# Substitutions in a minibinder against Pantoea sigma-24

Target, RNA polymerase subunit sigma-24 from Pantoea: MSALSDDEIRALLPHLQRFALGLTRERMAAEDLVQNTLVKALDAARDDTRSLRAWLFSILWHQFIDGERRRKRWQAIMTLFSRAEPFAESAEHHAIADEMLALFARLPADSRALLLLVNVEGMRYQEAADTLDIPLGTVMSRLSRARKQLQHMTEGLPAPVTLRRLK

Starting minibinder, 77 residues: MSSEDEFLIEVAEAKKEGKDIPISPILDGIMFLLEIFELKKEVKKNGNSEEDKRKLERKQREFERFFREFRRKYFRR

This is the structural model for those sequences.
């Protein structure tokens, strides 16, 4: 593969970082994921059937999924040995932002990925399909479901009338 | 009440009133909230590092600019 140009990498880096953060929801994990993605991209043969953005984001996505599979296996092992009880939600005061972020975290990873690729990064549906390596019809159905879930989450937030009128 | 909470409250109020706010700016706001949440954790974890505080303050200013534009576009302010 021809080397990626410095200008292309520089232009895409903030977008890769944002996508990684949306997937991992942890800043350090996102930075590691981006770094590993760039290392793999330098060693890989470029897939010319996809845009540079779709190809690069696809590497990041597969790195993330592989890490998730390993993490889930490790968590299952730790639960089996520790006999940990299910974690009960504490009755603590939560900021509205904290509640929204917790709801966002409950979205399936592929639903979060599609929302990020299409609605944040501006990918067309086919480019998102190429990125996630799934059929176009699957993109359309999962994205429709993900958008409804997000809309439902925002409808469940408090809406004080007094704040709106004063502002 | 924080600007982050105000953003979410205004989105919720608009949805209750039947206003059609696109999903994209809502997601952009959520991504700002996530970045700010993570930066706040880093400040706390690293003993109020000045570098981490500067990163947090910069992201908060970016969010304030985003929220101001969001209000202008979807809420007559």
């Amino acid at each position: 593969m021809s080397a990626l140009s410095d200008d292309e990498i520089r232009a895409l880096l903030p977008h890769l970082q944002r996508f990684a953060l949306g997937l991992t929801r942890e800043r350090m994990a996102a930075e590691d994921l981006v770094q590993n993605t760039l290392v793999k991209a330098l060693d890989a043969a470029r897939d010319d059937t996809r845009s540079l953005r779709a190809w690069l984001f696809s590497i990041l996505w597969h790195q993330f999924i592989d890490g998730e599979r390993r993490r889930k296996r490790w968590q299952a092992i730790m639960t089996l040995f520790s006999r940990a009880e299910p974690f009960a939600e504490s009755a603590e005061h939560h900021a509205i932002a904290d509640e929204m972020l917790a709801l966002f975290a409950r979205l399936p990873a592929d639903s979060r990925a599609l929302l990020l690729l299409v609605n944040v990064e501006g990918m067309r549906y086919q480019e998102a399909a190429d990125t996630l390596d799934i059929p176009l019809g699957t993109v359309m159905s999962r994205l429709s479901r993900a958008r409804k879930q997000l809309q439902h989450m925002t409808e469940g937030l408090p809406a004080p009338v007094t704040l709106r009128r004063l502002k | 009440m924080s600007s982050e909470d105000e953003f979410l409250i205004e989105v919720a109020e608009a949805k209750k009133e039947g206003k059609d706010i696109p999903i994209s700016p809502i997601l952009d706001g959520i991504m700002f909230l996530l970045e700010i949440f993570e930066l706040k954790k880093e400040v706390k974890k690293n003993g109020n590092s000045e570098e981490d505080k500067r990163k947090l303050e910069r992201k908060q200013r970016e969010f304030e600019r985003f929220f101001r534009e969001f209000r202008r576009k979807y809420f007559r302010r």

The site was largely helical and hydrophobic. Binder helix 1 lay against target I96, A97, M100 and the stretch from T154 to P160. Helix 2 ran from target L150 and N119, across F104 and L101, to L21 and R27. Helix 3 stayed mostly clear.

All structures were predicted, and the binding outcomes were computed from them rather than measured. Each variant was built on and compared with the baseline, the best design up to that point. Residues belong to the binder unless marked as the target's.

## D5E, L39M and E42K

For the D5E, L39M and E42K variant, predicted binding deteriorated sharply. In the baseline, D5 in helix 1 hydrogen-bonded to the backbone of target I96 and A97. In helix 2, E42 formed a salt bridge with target R27, which L39 only grazed. The variant could not be placed reliably, so a misfit of the longer glutamate or repulsion of the new lysine remained conjecture.

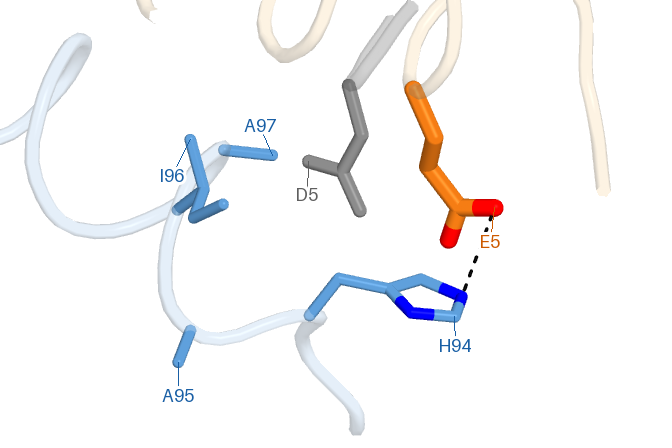
D5E beside target I96 and A97, with the old side chain gray, the new one orange and target residues blue. Throughout, dashed lines are the polar contacts of just the one model drawn; the text counts only contacts that most of the models share.

## D5A, L8I and E42K

Under D5A, L8I and E42K, predicted affinity went down steeply. I8 kept the leucine's contacts with target I96, A97, M100 and L157. However, A5 lost the backbone hydrogen bonds, and K42 put a positive charge near target R27 in place of a salt bridge. These polar losses seemed the likelier causes.

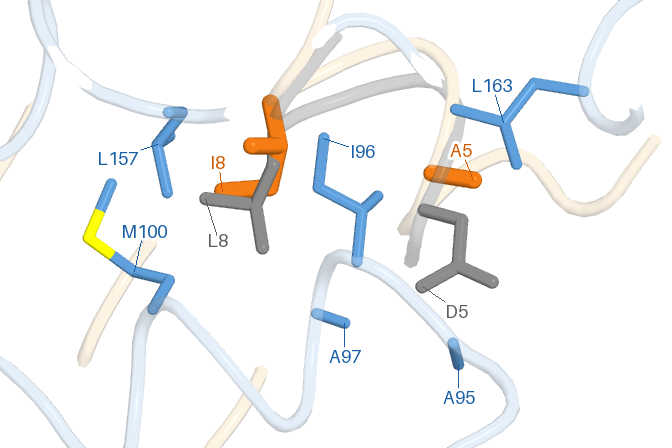
L8I and D5A with target I96, A97, M100 and L157.

## D5L, E17D and L27W

Swapping in D5L, E17D and L27W was predicted to leave a far weaker binder. L27 in helix 2 had nestled against target L115, N119 and L150, while E17 had no lasting contact. No dependable complex emerged. Tryptophan may have fitted the leucine's space poorly, and the L5 side chain could not supply aspartate's hydrogen bonds.

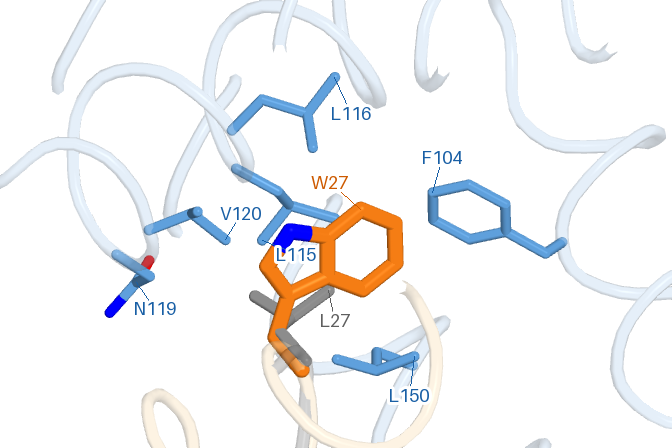
L27W, overlaid on the baseline pose, among target F104, L115, N119 and L150.

## E13R, E17A and R77Q

The E13R, E17A and R77Q variant was expected to bind about as strongly as the baseline. E13 in helix 1 had only brushed target A159, P160 and R164, and R13 made no steady contact. Positions 17 and 77 were off the interface before and after, which may explain the tolerance. The starting design remained the baseline.

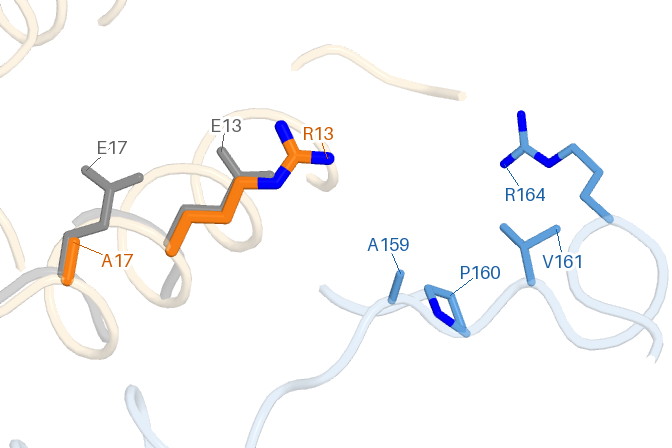
E13R and E17A with target A159, P160 and R164.

## I9E, E17A and I23D

With I9E, E17A and I23D, the binder was predicted to bind far less avidly. I9 in helix 1 had touched target I96, A159 and P160, and I23 in helix 2 had rested on target L150. Both hydrophobic residues became acids, which are costly to bury, but without a trustworthy pose the contacts could not show which mattered.

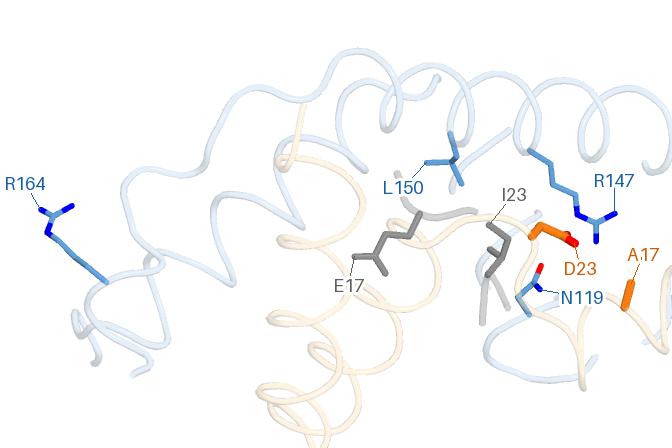
I23D and E17A with target N119, R147, L150 and R164.

## D5P, L27F and L39K

With D5P, L27F and L39K, computed binding came out much weaker than for the baseline. The binder's placement was uncertain. Proline removed the carboxylate that had bonded to the target backbone, phenylalanine added bulk where L27 had met target L115 and L150, and lysine added positive charge at a position formerly near target R27. Any of these could have contributed.

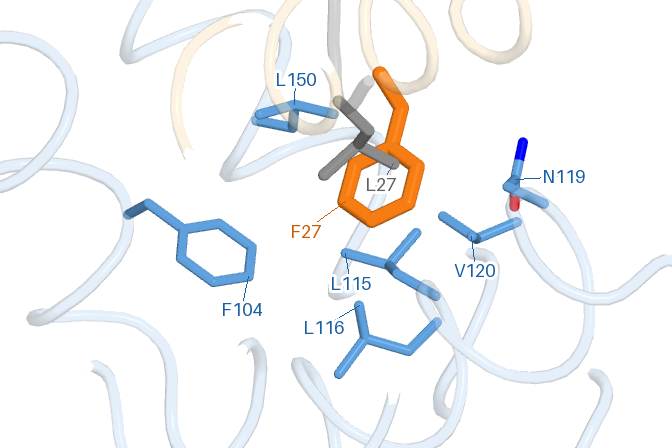
L27F with target F104, L115, N119 and L150.

## L8G, K15G and L27F

For the L8G, K15G and L27F variant, modelled binding deteriorated greatly. F27 reached target F104, L116 and V120 while keeping L115 and L150. The glycines, though, gave up most of L8's hold around target I96 and M100 and K15's contact with target E155, and may have loosened helix 1. The ring's wider reach did not rescue the combination.

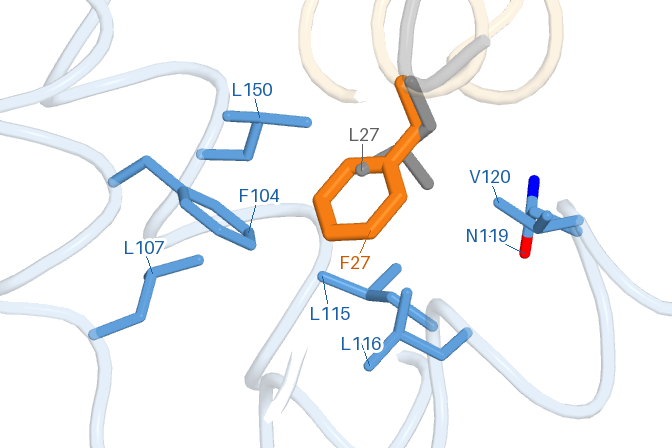
L27F among target F104, L115, L116, V120 and L150.

## I23K, L33D and R71K

Under I23K, L33D and R71K, predicted affinity fell a long way. I23 and L33 in helix 2 had covered target L150 and L101 respectively, whereas R71 in helix 3 had no stable partner. The variant found no convincing pose, plausibly because charged groups made poor partners for those target leucines.

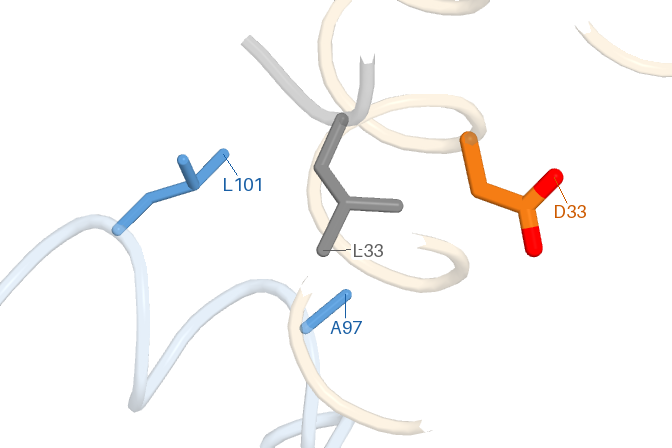
L33D, overlaid on the baseline pose, beside target A97 and L101.

## L8V, K16R and F75I

Swapping in L8V, K16R and F75I was predicted to give a stronger binder. The smaller V8 still met target I96, A97, M100 and L157, and L33 gained a contact with target A97. Neither position 16 in helix 1 nor position 75 in helix 3 steadily touched the target, before or after, so the contacts explained little of the gain. All three substitutions entered the baseline.

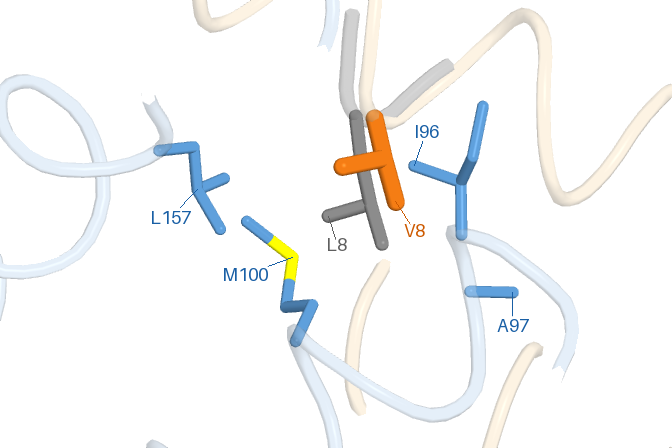
L8V with target I96, A97, M100 and L157.

## A12Q, I23E and E38Y

The A12Q, I23E and E38Y variant was expected to bind much less strongly. Q12 lost alanine's contact with target L157. I23 had lain against target N119, R147, L150 and Q151, but E23 only skimmed the last. E38 had hydrogen-bonded to the backbone of target R27, whereas Y38 met target R18 and V120. The binder had adopted a different pose, suggesting that the original one no longer suited it.

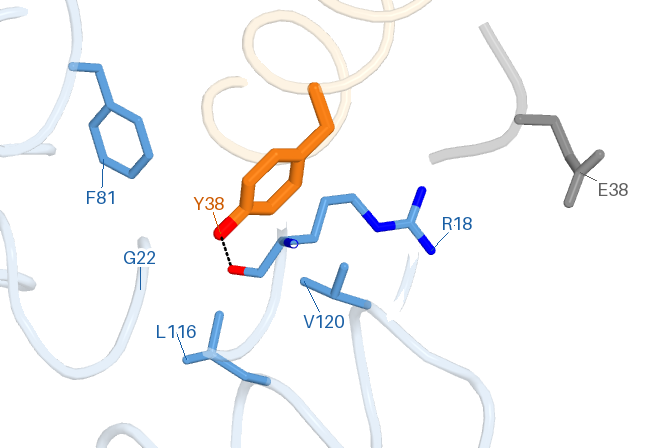
E38Y with target R18 and V120, the old binder overlaid on the new pose.

## V8F, F37N and L39W

With V8F, F37N and L39W, the binder was predicted to bind much as before. F8 retained target A97 and M100 but lost I96 and L157. In helix 2, N37 kept little of phenylalanine's contact with target D98 and L101, and W39 left target R27. New interactions, including a salt bridge from K15 to target E155, may have compensated. The variant was not carried forward.

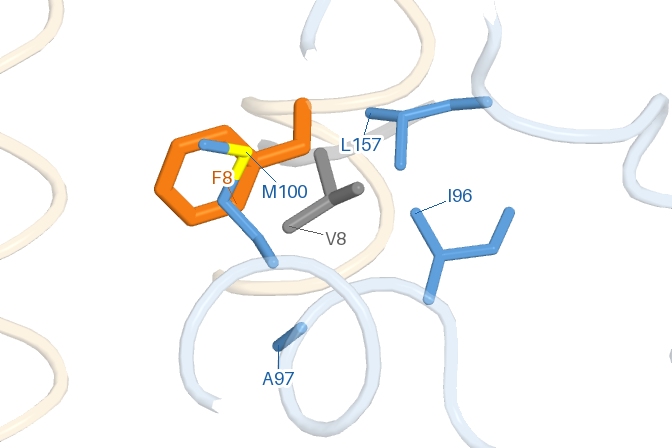
V8F with target I96, A97, M100 and L157.

## D5S, L27V and L33G

With D5S, L27V and L33G, modelled binding came out far weaker than for the baseline. S5 lacked aspartate's hydrogen bonds to the target backbone. V27 touched target V120 instead of L115, N119 and L150, and G33 lost target A97 and L101. Shrinking all three side chains apparently left too little to grip the site.

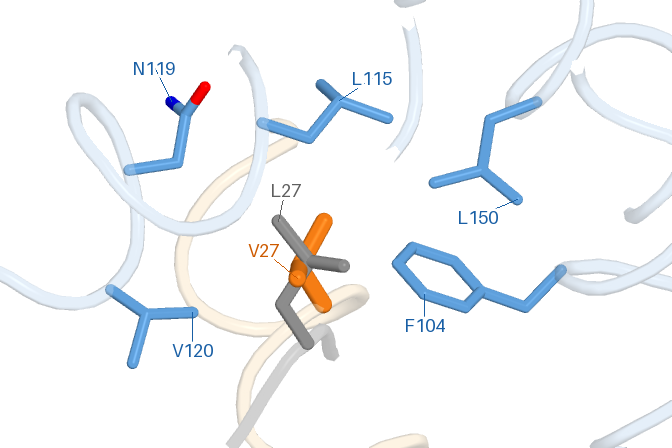
L27V among target L115, N119, V120 and L150.

## R16Y, I30V and L39V

For the R16Y, I30V and L39V variant, computed binding deteriorated. V30 in helix 2 still met target M100 and F104, though perhaps less snugly with one carbon fewer. V39 lost target R27, and position 16 remained without a steady partner. K15 also lost a hydrogen bond to target Q151, so several small losses may have added up.

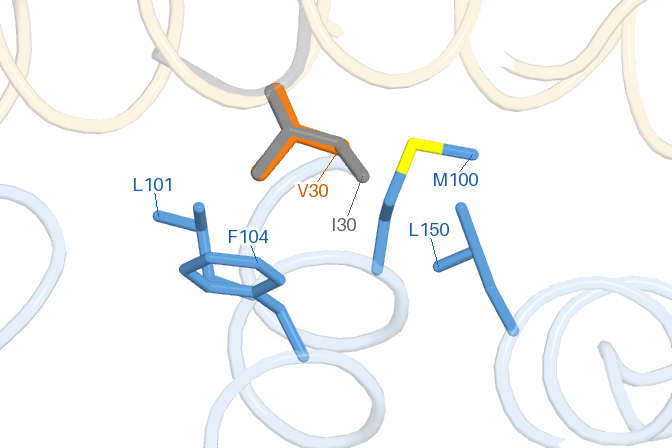
I30V with target M100, L101, F104 and L150.

## S24I, I30T and L33M

Under S24I, I30T and L33M, all in helix 2, expected affinity dropped sharply. I24 still touched target N119 but could not make serine's hydrogen bonds to its side chain and backbone. T30 kept target F104 and lost M100, while M33 moved to target M100 from A97 and L101. Removing a paired hydroxyl and adding one to a hydrophobic patch were both plausible costs.

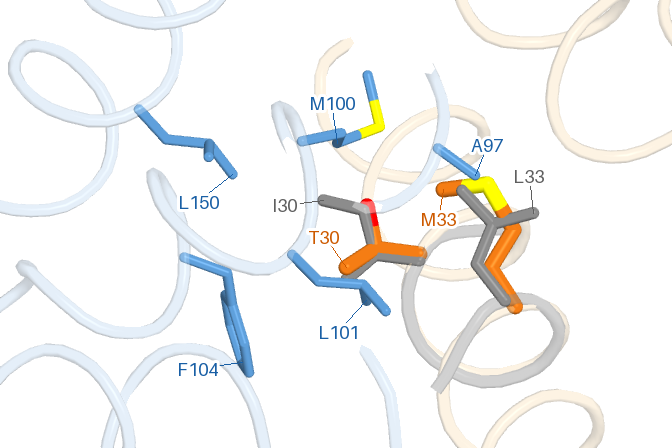
I30T and L33M with target A97, M100, L101 and F104.

## S24L, E38Q and K45N

Swapping in S24L, E38Q and K45N was expected to leave a weaker binder. Q38 preserved the hydrogen bond to the backbone of target R27 and added one to that of R25. N45 gave up only a faint contact with target M28. The lost hydrogen bonds from position 24 to target N119 were therefore the leading suspect, though never tested alone.

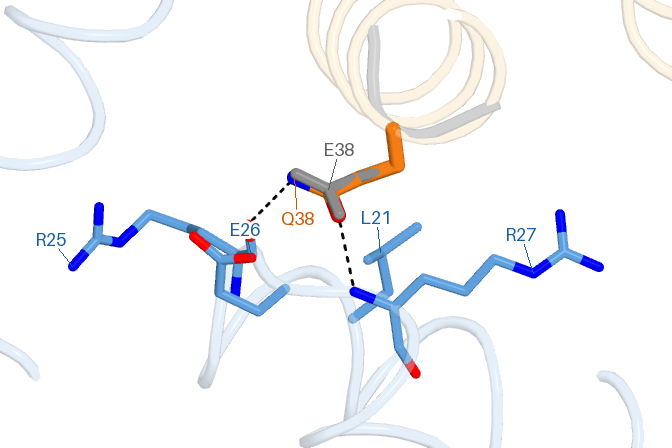
E38Q beside target R25, E26 and R27.

## E13Q, L27Y and L34V

The E13Q, L27Y and L34V variant was predicted to bind far less strongly. Q13 lost a salt bridge that E13 made with target R164 in this baseline, and V34 kept target L21 but exchanged R25 for L101. Y27 hydrogen-bonded to the backbone of target R112 yet left N119 and L150. S24 also lost a hydrogen bond to target N119, so the larger ring may have disturbed its neighbours.

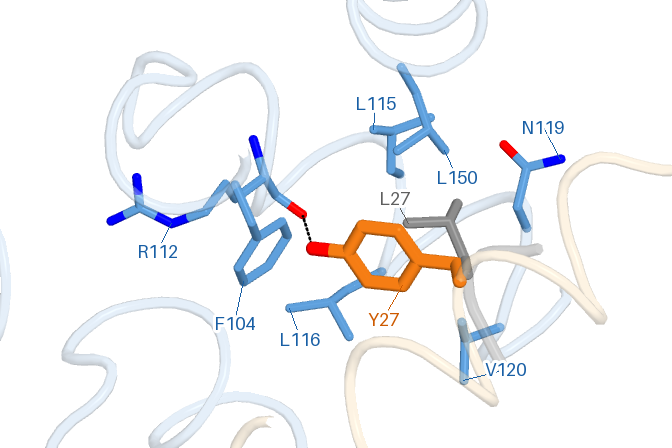
L27Y with target F104, R112, L115, N119 and L150.

## I9E, A12V and F37S

With I9E, A12V and F37S, the binder was predicted to bind more avidly. E9 kept isoleucine's contacts with target I96 and P160, V12 offered a larger hydrophobic group to target L157, and S37 largely withdrew from target D98 and L101. The contacts singled out no cause. All three substitutions joined the baseline, and the tolerance of E9 pointed to I23D as the likelier problem when those two were combined earlier.

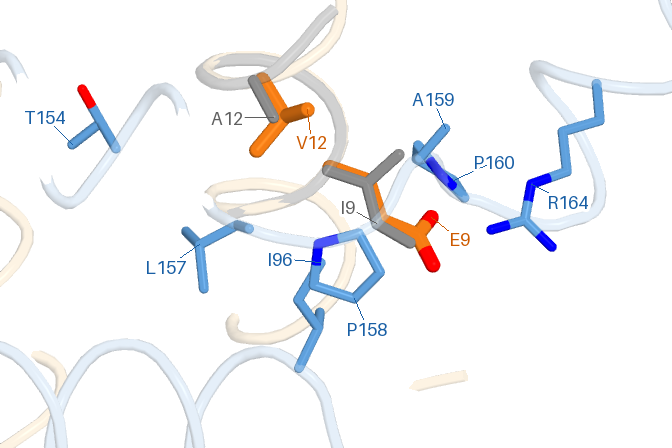
I9E and A12V with target I96, L157, P160 and R164.

## I23D, M31W and L33M

With I23D, M31W and L33M, predicted binding came out much weaker than for the baseline. D23 lost target L150 and scarcely reached R147. M31 in helix 2 had fitted against target R18, G22 and L116, but W31 kept only the first. M33 added target M100, yet the pose shifted and hydrogen bonds to target N119 and Q151 disappeared. Charge at 23 or bulk at 31 may have displaced the helix.

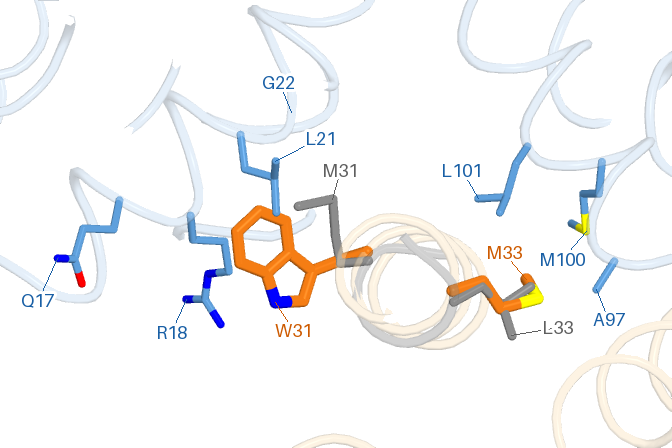
M31W and L33M with target R18, G22, M100 and L101.

## L8V, I9E, A12V, K16R, F37S and F75I together

The best design carried these six substitutions, had a confidently modelled interface and was predicted to bind more strongly than the starting design. In its final model, R16 also hydrogen-bonded to the backbone of target L157.

Final sequence: MSSEDEFVEEVVEAKREGKDIPISPILDGIMFLLEISELKKEVKKNGNSEEDKRKLERKQREFERFFREFRRKYIRR

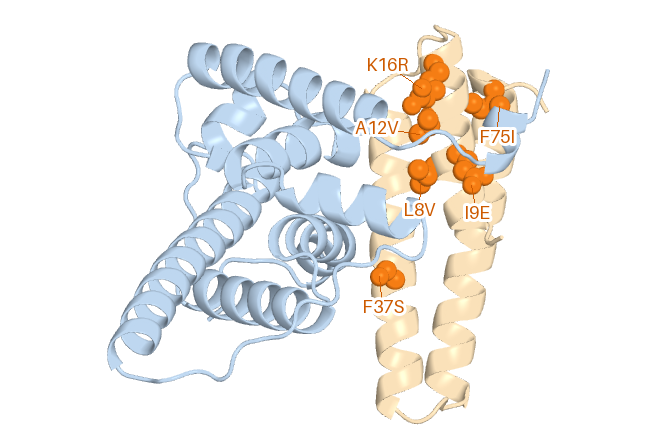
The final complex, with the target pale blue, the binder pale orange and side chains that differ from the start as orange spheres.

## What the predictions favored

Substitutions always came in threes, so preferences at single positions were inferences. The predictions favored an aliphatic face on helix 2: I23 against target L150, L27 against target L115 and L150, I30 against target M100 and F104, M31 beside target G22, and L33 and L34 against target L101 and L21 respectively. Polar anchors complemented it: D5 at the backbone of target A97, S24 at target N119, and E38 and E42 at target R27.

On helix 1, the favored design placed valines at 8 and 12 against target M100 and L157 respectively, and kept K15 by target Q151. Positions 8, 9 and 37 accepted quite different side chains.

The changes to avoid, on these predictions, were charge at 23, aspartate or glycine at 33, an aromatic ring or valine at 27, a smaller residue at 30, tryptophan at 31, a hydrophobic residue at 24, lysine at 42 and the loss of aspartate at 5.